# A Helical Minibinder Against a DNA Repair Methyltransferase

## The site and the starting design

An arginine projecting from a helix, next to a phenylalanine, was the most distinctive residue of the site studied here. The target was methylated-DNA--[protein]-cysteine S-methyltransferase, which repairs DNA by transferring a methyl group onto its own cysteine. All structures and binding effects were computed, and none was measured.

Target sequence: MTQFQQLCYQTLKNKVPAGTVITYGGLAKLIGNPKAFRAVGSAMNKNPFAPAIPCHRVVKSNGDLGGFAYDISLKIKRLQAEGVSVENGKIVNFQSICL

Starting binder sequence: QSLEEAKDRIYSLLEQLVDEGGSDEMDKMVDKIEEIVEETENAEELIEILEEVEETEGLSPIEKARMFLELLKQMQQ

The predicted pose of the binder on its target:
């Protein structure tokens, strides 16, 4: 596991609480590497520590959940358990709950 | 605006373009854009280019990326 991956996972765990979401670019900014939004996506896809490392809280900049359908039902279930509403693959009230 | 703020705005635009129109071609353009932006130390030029791209209507995500790259290349000359 790379230092970049460790930084992504630790920052996500420590800075993005239940009931909120962050974009891939938002997490890249938090770790001090704002250009790395695509690499953050790769780190989320490789996360072996779900749900302790809450990759389900990382979403697209337009409020879409993400493009990988096989993870979508679990991602939705975890967000809903944390009080985040999802309709038609989108975060409800995205602007108010995105960090 | 500081250079870091200018670059942050650009990376936010690039994230939007990838989310709206991602492809191998888009990824290659974003790579080239990032290379030029990282080497640039003039925030005002970056902001001028960013604003021109943002103000141009009717462009698809790939067309916006292409316009941004072309303007950045002109800046380097």
């Amino acid at each position: 596991m790379t230092q970049f991956q460790q930084l992504c996972y630790q920052t996500l765990k420590n800075k993005v609480p239940a009931g909120t979401v962050i974009t891939y670019g938002g997490l890249a900014k938090l770790i001090g590497n704002p250009k790395a939004f695509r690499a953050v996506g790769s780190a989320m896809n490789k996360n072996p520590f779900a749900p302790a490392i809450p990759c389900h809280r990382v979403v697209k900049s337009n409020g879409d959940l993400g493009g990988f359908a096989y993870d979508i039902s679990l991602k939705i279930k975890r967000l809903q358990a944390e009080g985040v509403s999802v309709e038609n693959g989108k975060i409800v009230n995205f602007q108010s709950i995105c960090l | 605006q500081s250079l870091e703020e200018a670059k942050d705005r650009i990376y936010s635009l690039l994230e939007q373009l990838v989310d709206e129109g991602g492809s191998d071609e888009m990824d290659k353009m974003v790579d080239k854009i990032e290379e030029i932006v990282e080497e640039t130390e003039n925030a005002e030029e970056l902001i001028e280019i960013l604003e021109e791209v943002e103000e141009t209507e009717g462009l698809s995500p790939i067309e916006k990326a292409r316009m941004f790259l072309e303007l950045l290349k002109q800046m380097q000359q």

The target presented Arg38, Phe37 and Lys29 on helices, and Pro34, Lys35, Lys60 and Ser61 on loops. The 77-residue binder's first helix ran past Lys29, Pro34 and Phe37 to Ser61, while its second surrounded Arg38 with Asp27, Asp31 and Glu34. Each mutant of the binder was compared with the template, the best design up to that point.

## Phe37 and its flanks

V18Y, in the first helix, was predicted to bind better and became the template. Valine had touched only the target's Phe37, whereas tyrosine packed against both Phe37 and Arg38. The larger ring probably covered more of this surface, as aromatic groups pair well with phenyl rings and flat guanidinium groups. The binder's Asp8 also gained contact with the target's Lys29.

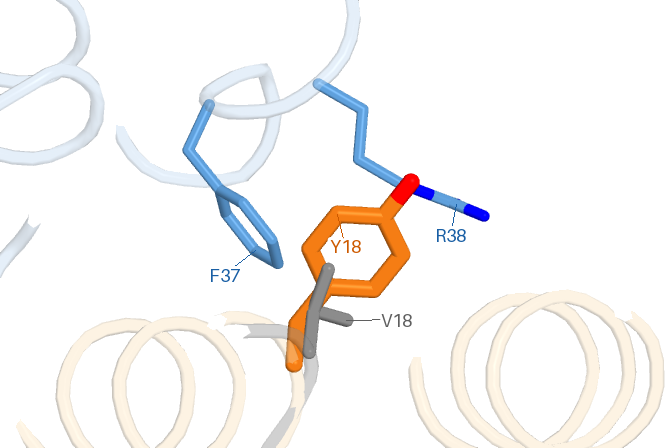
V18Y beside target Phe37 and Arg38, with the old side chain gray, the new one orange and target residues blue, as in all close-ups. These views use one predicted model apiece and draw its polar contacts as dashes; the description keeps to bonds found in a majority of the models.

The combination of E15D, Y18P and D27E ranked far lower and could not be placed reliably on the target. In the template, Glu15 hydrogen-bonded to the target's Thr23 and the backbone of Tyr24 and Gly25, while Asp27 formed a salt bridge with Arg38. Altering the reach of these acids may have hurt, as may replacing Tyr18 with helix-breaking proline.

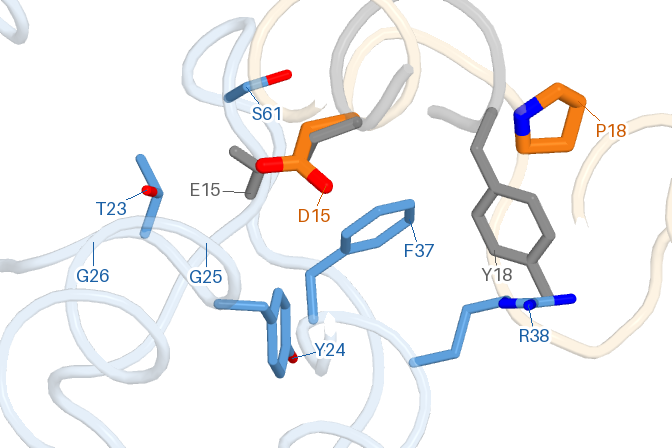
E15D and Y18P, overlaid on the template's pose, near target Thr23, Tyr24, Gly25, Phe37, Arg38 and Ser61.

With Y11M and V30I, the modelled interaction became much weaker. Tyr11 had lain against the target's Pro34 and Lys35, but methionine reached only Lys35, and the neighboring Asp8 lost its contacts. Ile30, in the second helix, still packed on Arg38. Suspicion therefore fell on the lost ring, although the pair could not establish this.

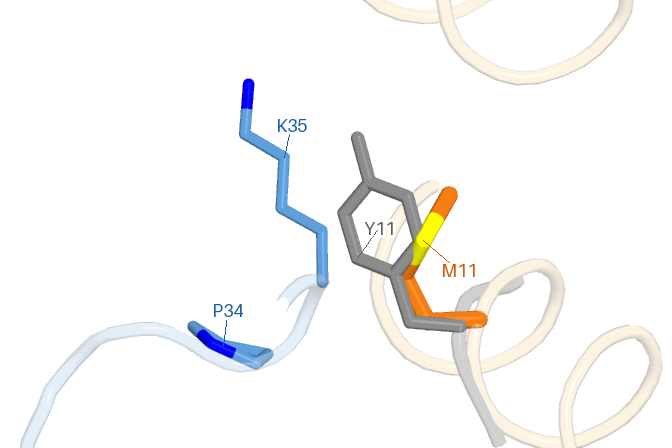
Y11M beside target Pro34 and Lys35.

A mutant carrying D19A, V30R and D31K underperformed badly in silico, with no dependable binding mode. Alanine lacked the carboxylate that Asp19 had offered to the target's Ser61. The other mutations put positive charges beside the target's Arg38, one in place of a salt bridge, so repulsion probably contributed.

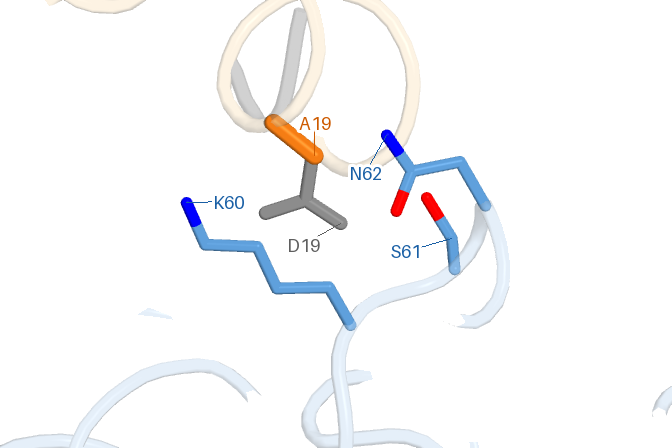
D19A, overlaid on the template's pose, near target Lys60, Ser61 and Asn62.

E15D paired with D31F was predicted to bind far worse, and its position on the target was uncertain. Aspartate may have been too short for the hydrogen bonds of Glu15, while phenylalanine could not replace the charge that Asp31 presented to the target's Arg38.

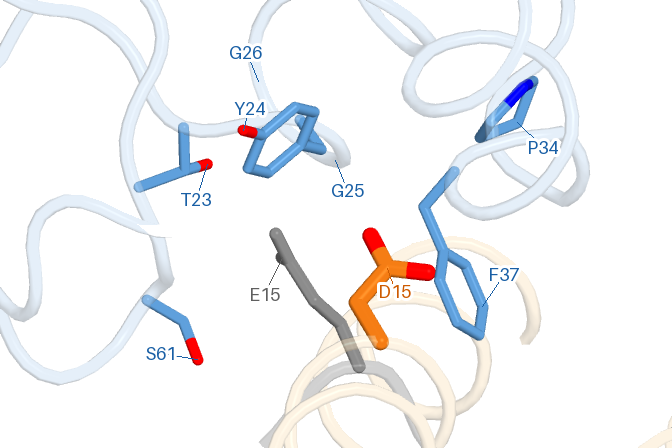
E15D, overlaid on the template's pose, near target Thr23, Tyr24, Gly25, Phe37 and Ser61.

Y11L alone ranked much lower. Leucine still touched the target's Pro34 and Lys35, yet Asp8 lost its contacts and Glu15 its bond to the Tyr24 backbone, just as in the methionine mutant. New polar contacts with Lys60 and Lys35 did not compensate. Tyrosine's flat ring seemed to seat the helix in a way that aliphatic side chains could not.

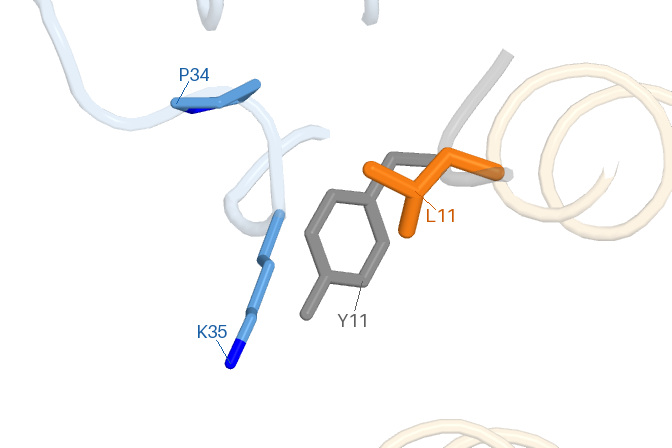
Y11L beside target Pro34 and Lys35.

Together, D8T, L14A and G22D outperformed the template in silico, and all were carried forward. Thr8 kept the packing on the target's Lys29 and Pro34, the smaller Ala14 still touched Phe37, and Asp22 brought a loop into marginal contact with Lys60. The binder's Ser12 regained a hydrogen bond to Lys29 seen in the starting design, while Glu15 lost that to Tyr24. Less crowding or better charge matching could have helped, but no mutation could be credited individually.

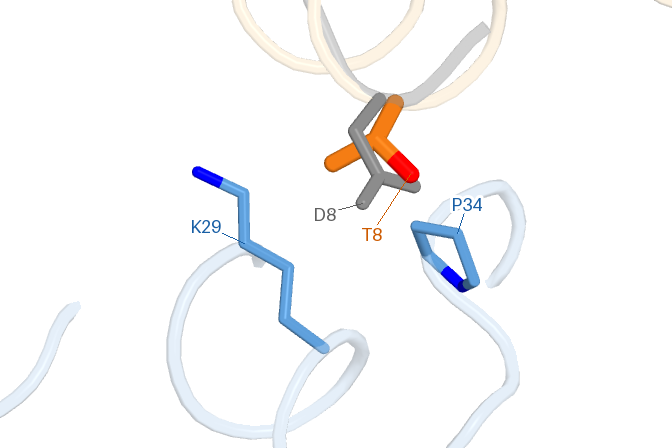
D8T beside target Lys29 and Pro34.

## The polar contacts from Lys35 to Ser61

E34I, in the second helix, weakened the modelled interaction. Glutamate had formed salt bridges with the target's Lys35 and Arg38, whereas isoleucine merely packed on Lys35 and Phe37. Asp27 also lost its hold on Arg38, and Thr8 its contact with Pro34. In this template, added hydrophobic contact apparently did not repay the lost charge pairing.

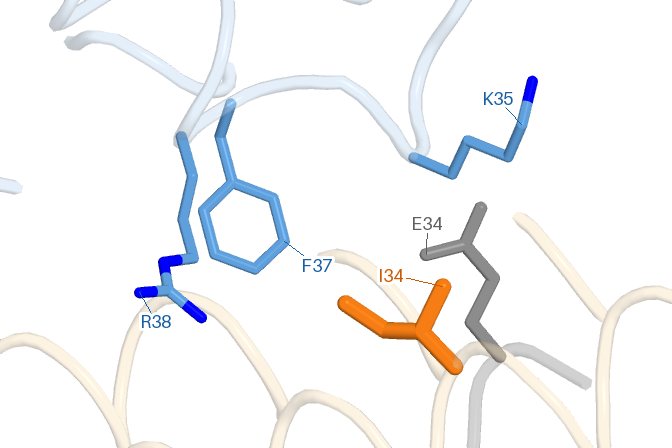
E34I among target Lys35, Phe37 and Arg38.

The charge reversal E15K was predicted to bind much worse and left no credible pose. Glutamate had packed against the target's Phe37 and Ser61 and hydrogen-bonded to the Gly25 backbone. Free backbone amides at the start of a helix attract carboxylates, and lysine presumably could not fill that role as an acceptor.

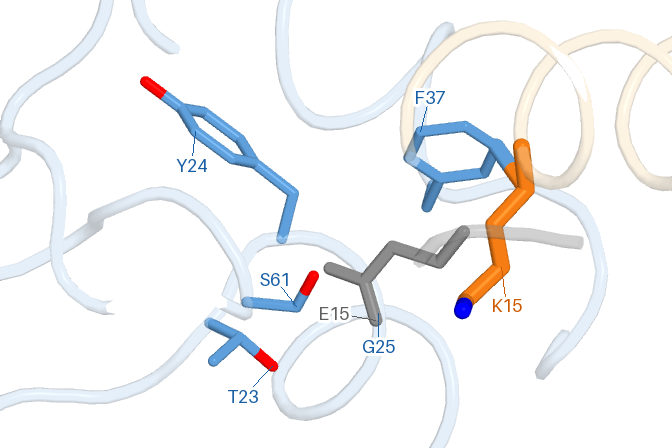
E15K near target Thr23, Tyr24, Gly25, Phe37 and Ser61.

Despite preserving the charge, D19E ranked far lower. Glutamate repeated aspartate's packing on the target's Lys60 and its hydrogen bonds to Ser61. However, contacts from Thr8 to Pro34, Glu15 to Ser61, and the salt bridge from Glu34 to Lys35 disappeared. The extra methylene may have displaced the binder in order to keep the local bonds.

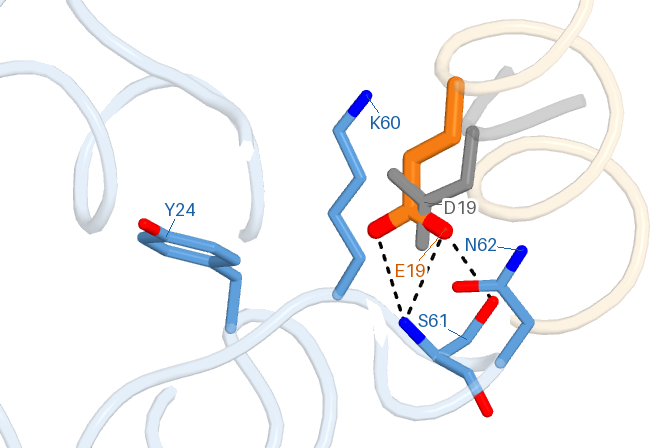
D19E near target Tyr24, Lys60, Ser61 and Asn62.

A14S, E15N and E34D together underperformed by a wide margin and gave no trustworthy complex. Serine put a polar group against the target's Phe37, asparagine removed both length and charge near Gly25, and aspartate shortened the reach toward Lys35 and Arg38. Any of these could have been responsible.

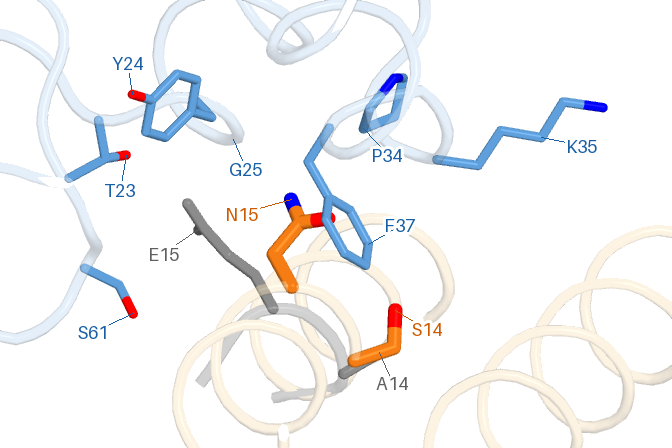
E15N and A14S, overlaid on the template's pose, near target Thr23, Tyr24, Gly25, Lys35, Phe37 and Ser61.

For D22L, E34L and E38R, predicted binding fell sharply, and no pose was convincing. The binder lost acids that had faced the target's Lys60, Lys35 and Arg38, and gained an arginine beside Lys35. This shift in charge was probably ill suited to so basic a surface.

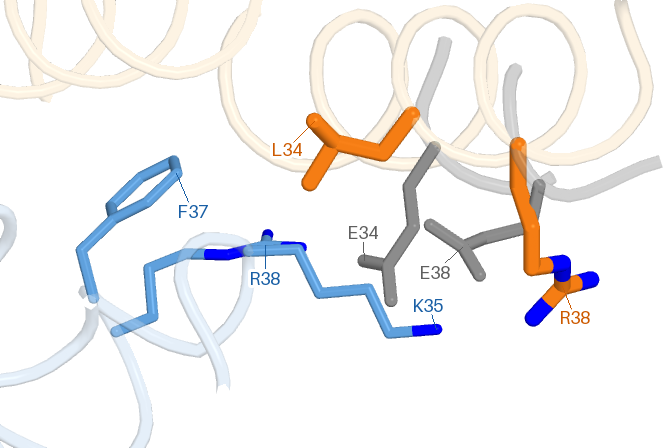
E34L and E38R near target Lys35, Phe37 and Arg38.

The modelled interaction was also much weaker with S12D and D27E. Asp12 exchanged serine's hydrogen bond to the target's Lys29 for a salt bridge. Glu27 kept the salt bridge with Arg38 but lost the backbone hydrogen bond, and packing by Ala14, Val30 and Glu34 fell away. The longer acid may have pushed the second helix outward.

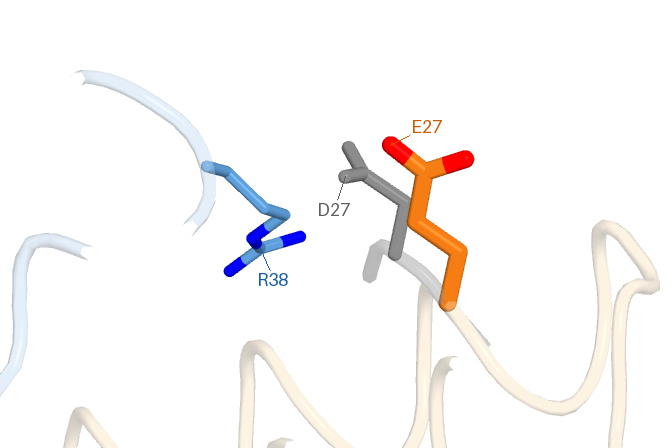
D27E beside target Arg38.

Combining D19N, D31Y and E38D produced a far lower ranking and no reliable placement. Charges were removed opposite the target's Ser61 and Arg38, and the side chain resting on Lys35 was shortened. Amide and phenol groups may have been poor substitutes for carboxylates, though their effects were not separated.

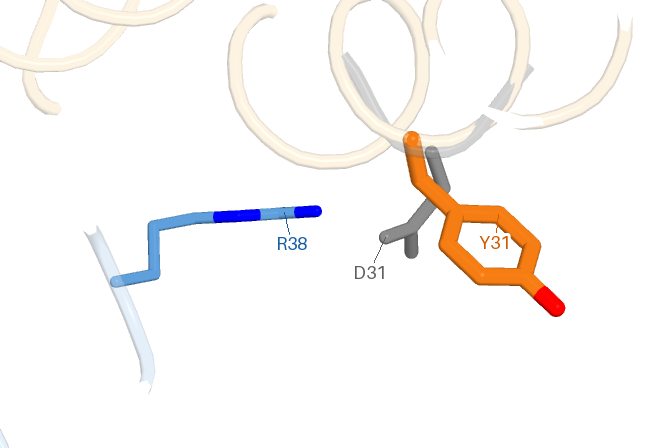
D31Y, overlaid on the template's pose, beside target Arg38.

The Y11M, A14M and D27N mutant was predicted to bind far worse, with its orientation unresolved. It removed the ring from the target's Pro34 and Lys35, added bulk against Phe37 and neutralized a partner of Arg38. The result agreed with the earlier Tyr11 replacements without isolating that position.

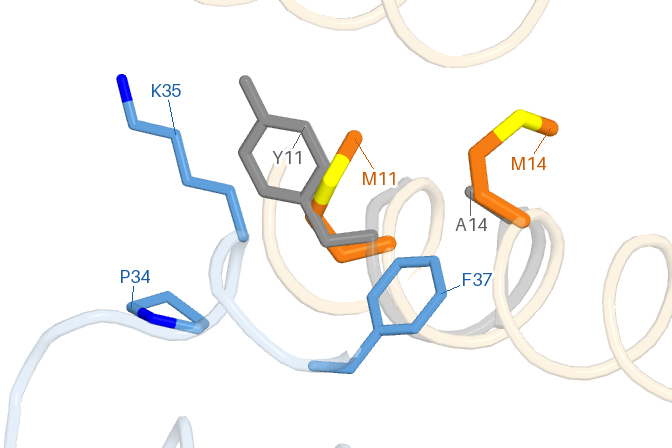
Y11M and A14M near target Pro34, Lys35 and Phe37.

## Around Phe37, Arg38 and Lys29

G21D with V30L ranked higher, and this mutant became the template. Asp21, in a loop, made no lasting contact with the target, and Leu30 only grazed Phe37 and Arg38, where valine had packed on Arg38. Asp19 gained a backbone hydrogen bond to Lys60, while Glu34 lost its salt bridge with Lys35. These contacts did not clearly explain the gain; added negative charge or leucine's preference for helices may have contributed.

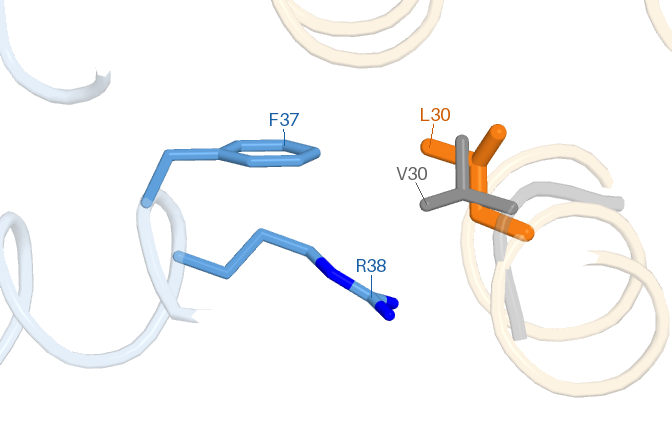
V30L beside target Phe37 and Arg38.

Y18I with E38D underperformed heavily in silico. Isoleucine kept tyrosine's contact with the target's Arg38 but lost Phe37, and Glu15 lost a hydrogen bond to Thr23 that it made in this template. The binder's Asp38 gained a salt bridge with Lys35, to no net benefit. Given the earlier result for V18Y, the missing ring was a plausible cause.

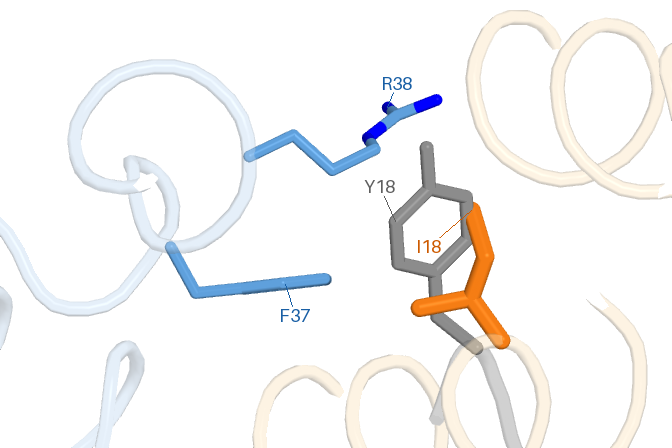
Y18I beside target Phe37 and Arg38.

S12D alone left predicted binding essentially unchanged and was not retained. A salt bridge replaced the hydrogen bond to the target's Lys29, while Glu15 lost its bond to Thr23. This tolerance suggested that D27E had been the main liability in their earlier pairing, albeit on a different template.

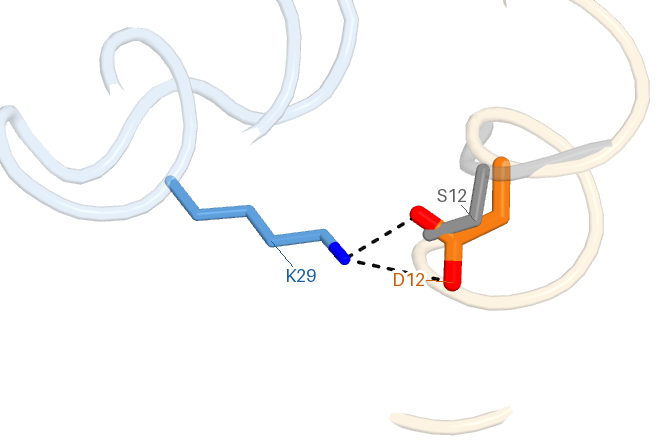
S12D beside target Lys29.

S12D together with E34I ranked about level with the template, which was kept. Asp12 again paired with the target's Lys29, and the Thr23 bond was again lost. Ile34 packed on Lys35 but gave up the salt bridge with Arg38, while the binder's Glu38 formed one with Lys35. That compensation, or the template's existing lack of a bridge from Glu34 to Lys35, might explain why isoleucine was tolerated here and not before.

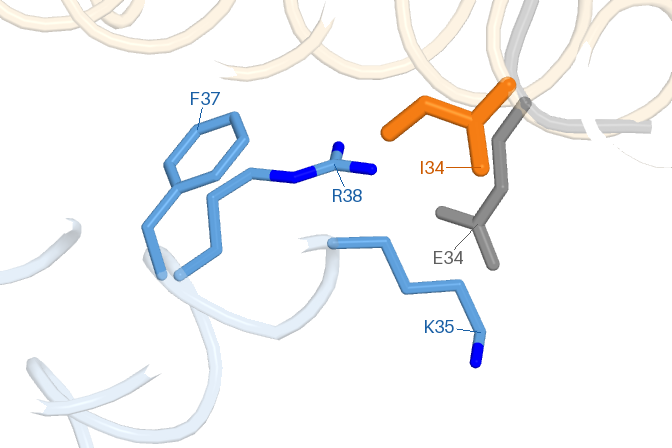
E34I near target Lys35, Phe37 and Arg38.

## The complete interface

The best design carried D8T, L14A, V18Y, G21D, G22D and V30L. It ranked far above the starting binder, and its interface was predicted with confidence, including a hydrogen bond from the binder's Glu20 to the target's Asn62.

Final binder sequence: QSLEEAKTRIYSLAEQLYDEDDSDEMDKMLDKIEEIVEETENAEELIEILEEVEETEGLSPIEKARMFLELLKQMQQ

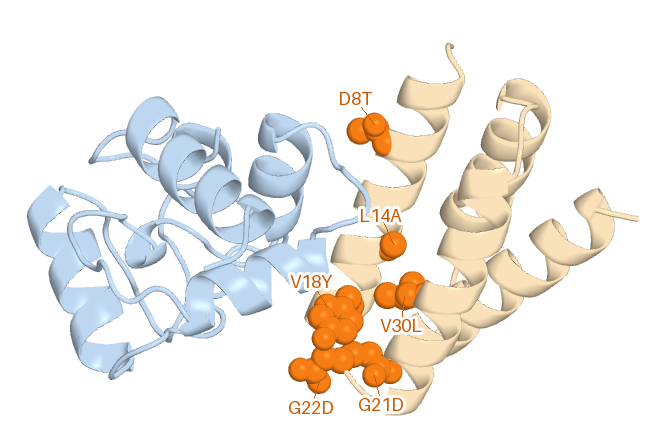
The final complex, with the target pale blue, the binder pale orange and side chains differing from the start as orange spheres.

## What the target wanted from a binder

The predictions favored aromatic packing combined with precisely placed acids. On the first helix, they favored tyrosine at position 11, against the target's Pro34 and Lys35, and at position 18, against Phe37 and Arg38. Position 15 called for glutamate directed at Thr23 and the Tyr24 and Gly25 backbone, and position 19 for the shorter aspartate at Lys60 and Ser61. Alanine sufficed at position 14, and position 12 accepted serine or aspartate.

On the second helix, the models favored Asp27 and Asp31 around the target's Arg38, although both were changed only in combinations. Glutamate was the safer choice at position 34, where the cost of isoleucine depended on context. The features to avoid were positive charges facing this basic site, aliphatic replacements for the tyrosines, and changes in the length of the central acids, which could lower predicted binding even when their charge pairing or hydrogen bonds survived.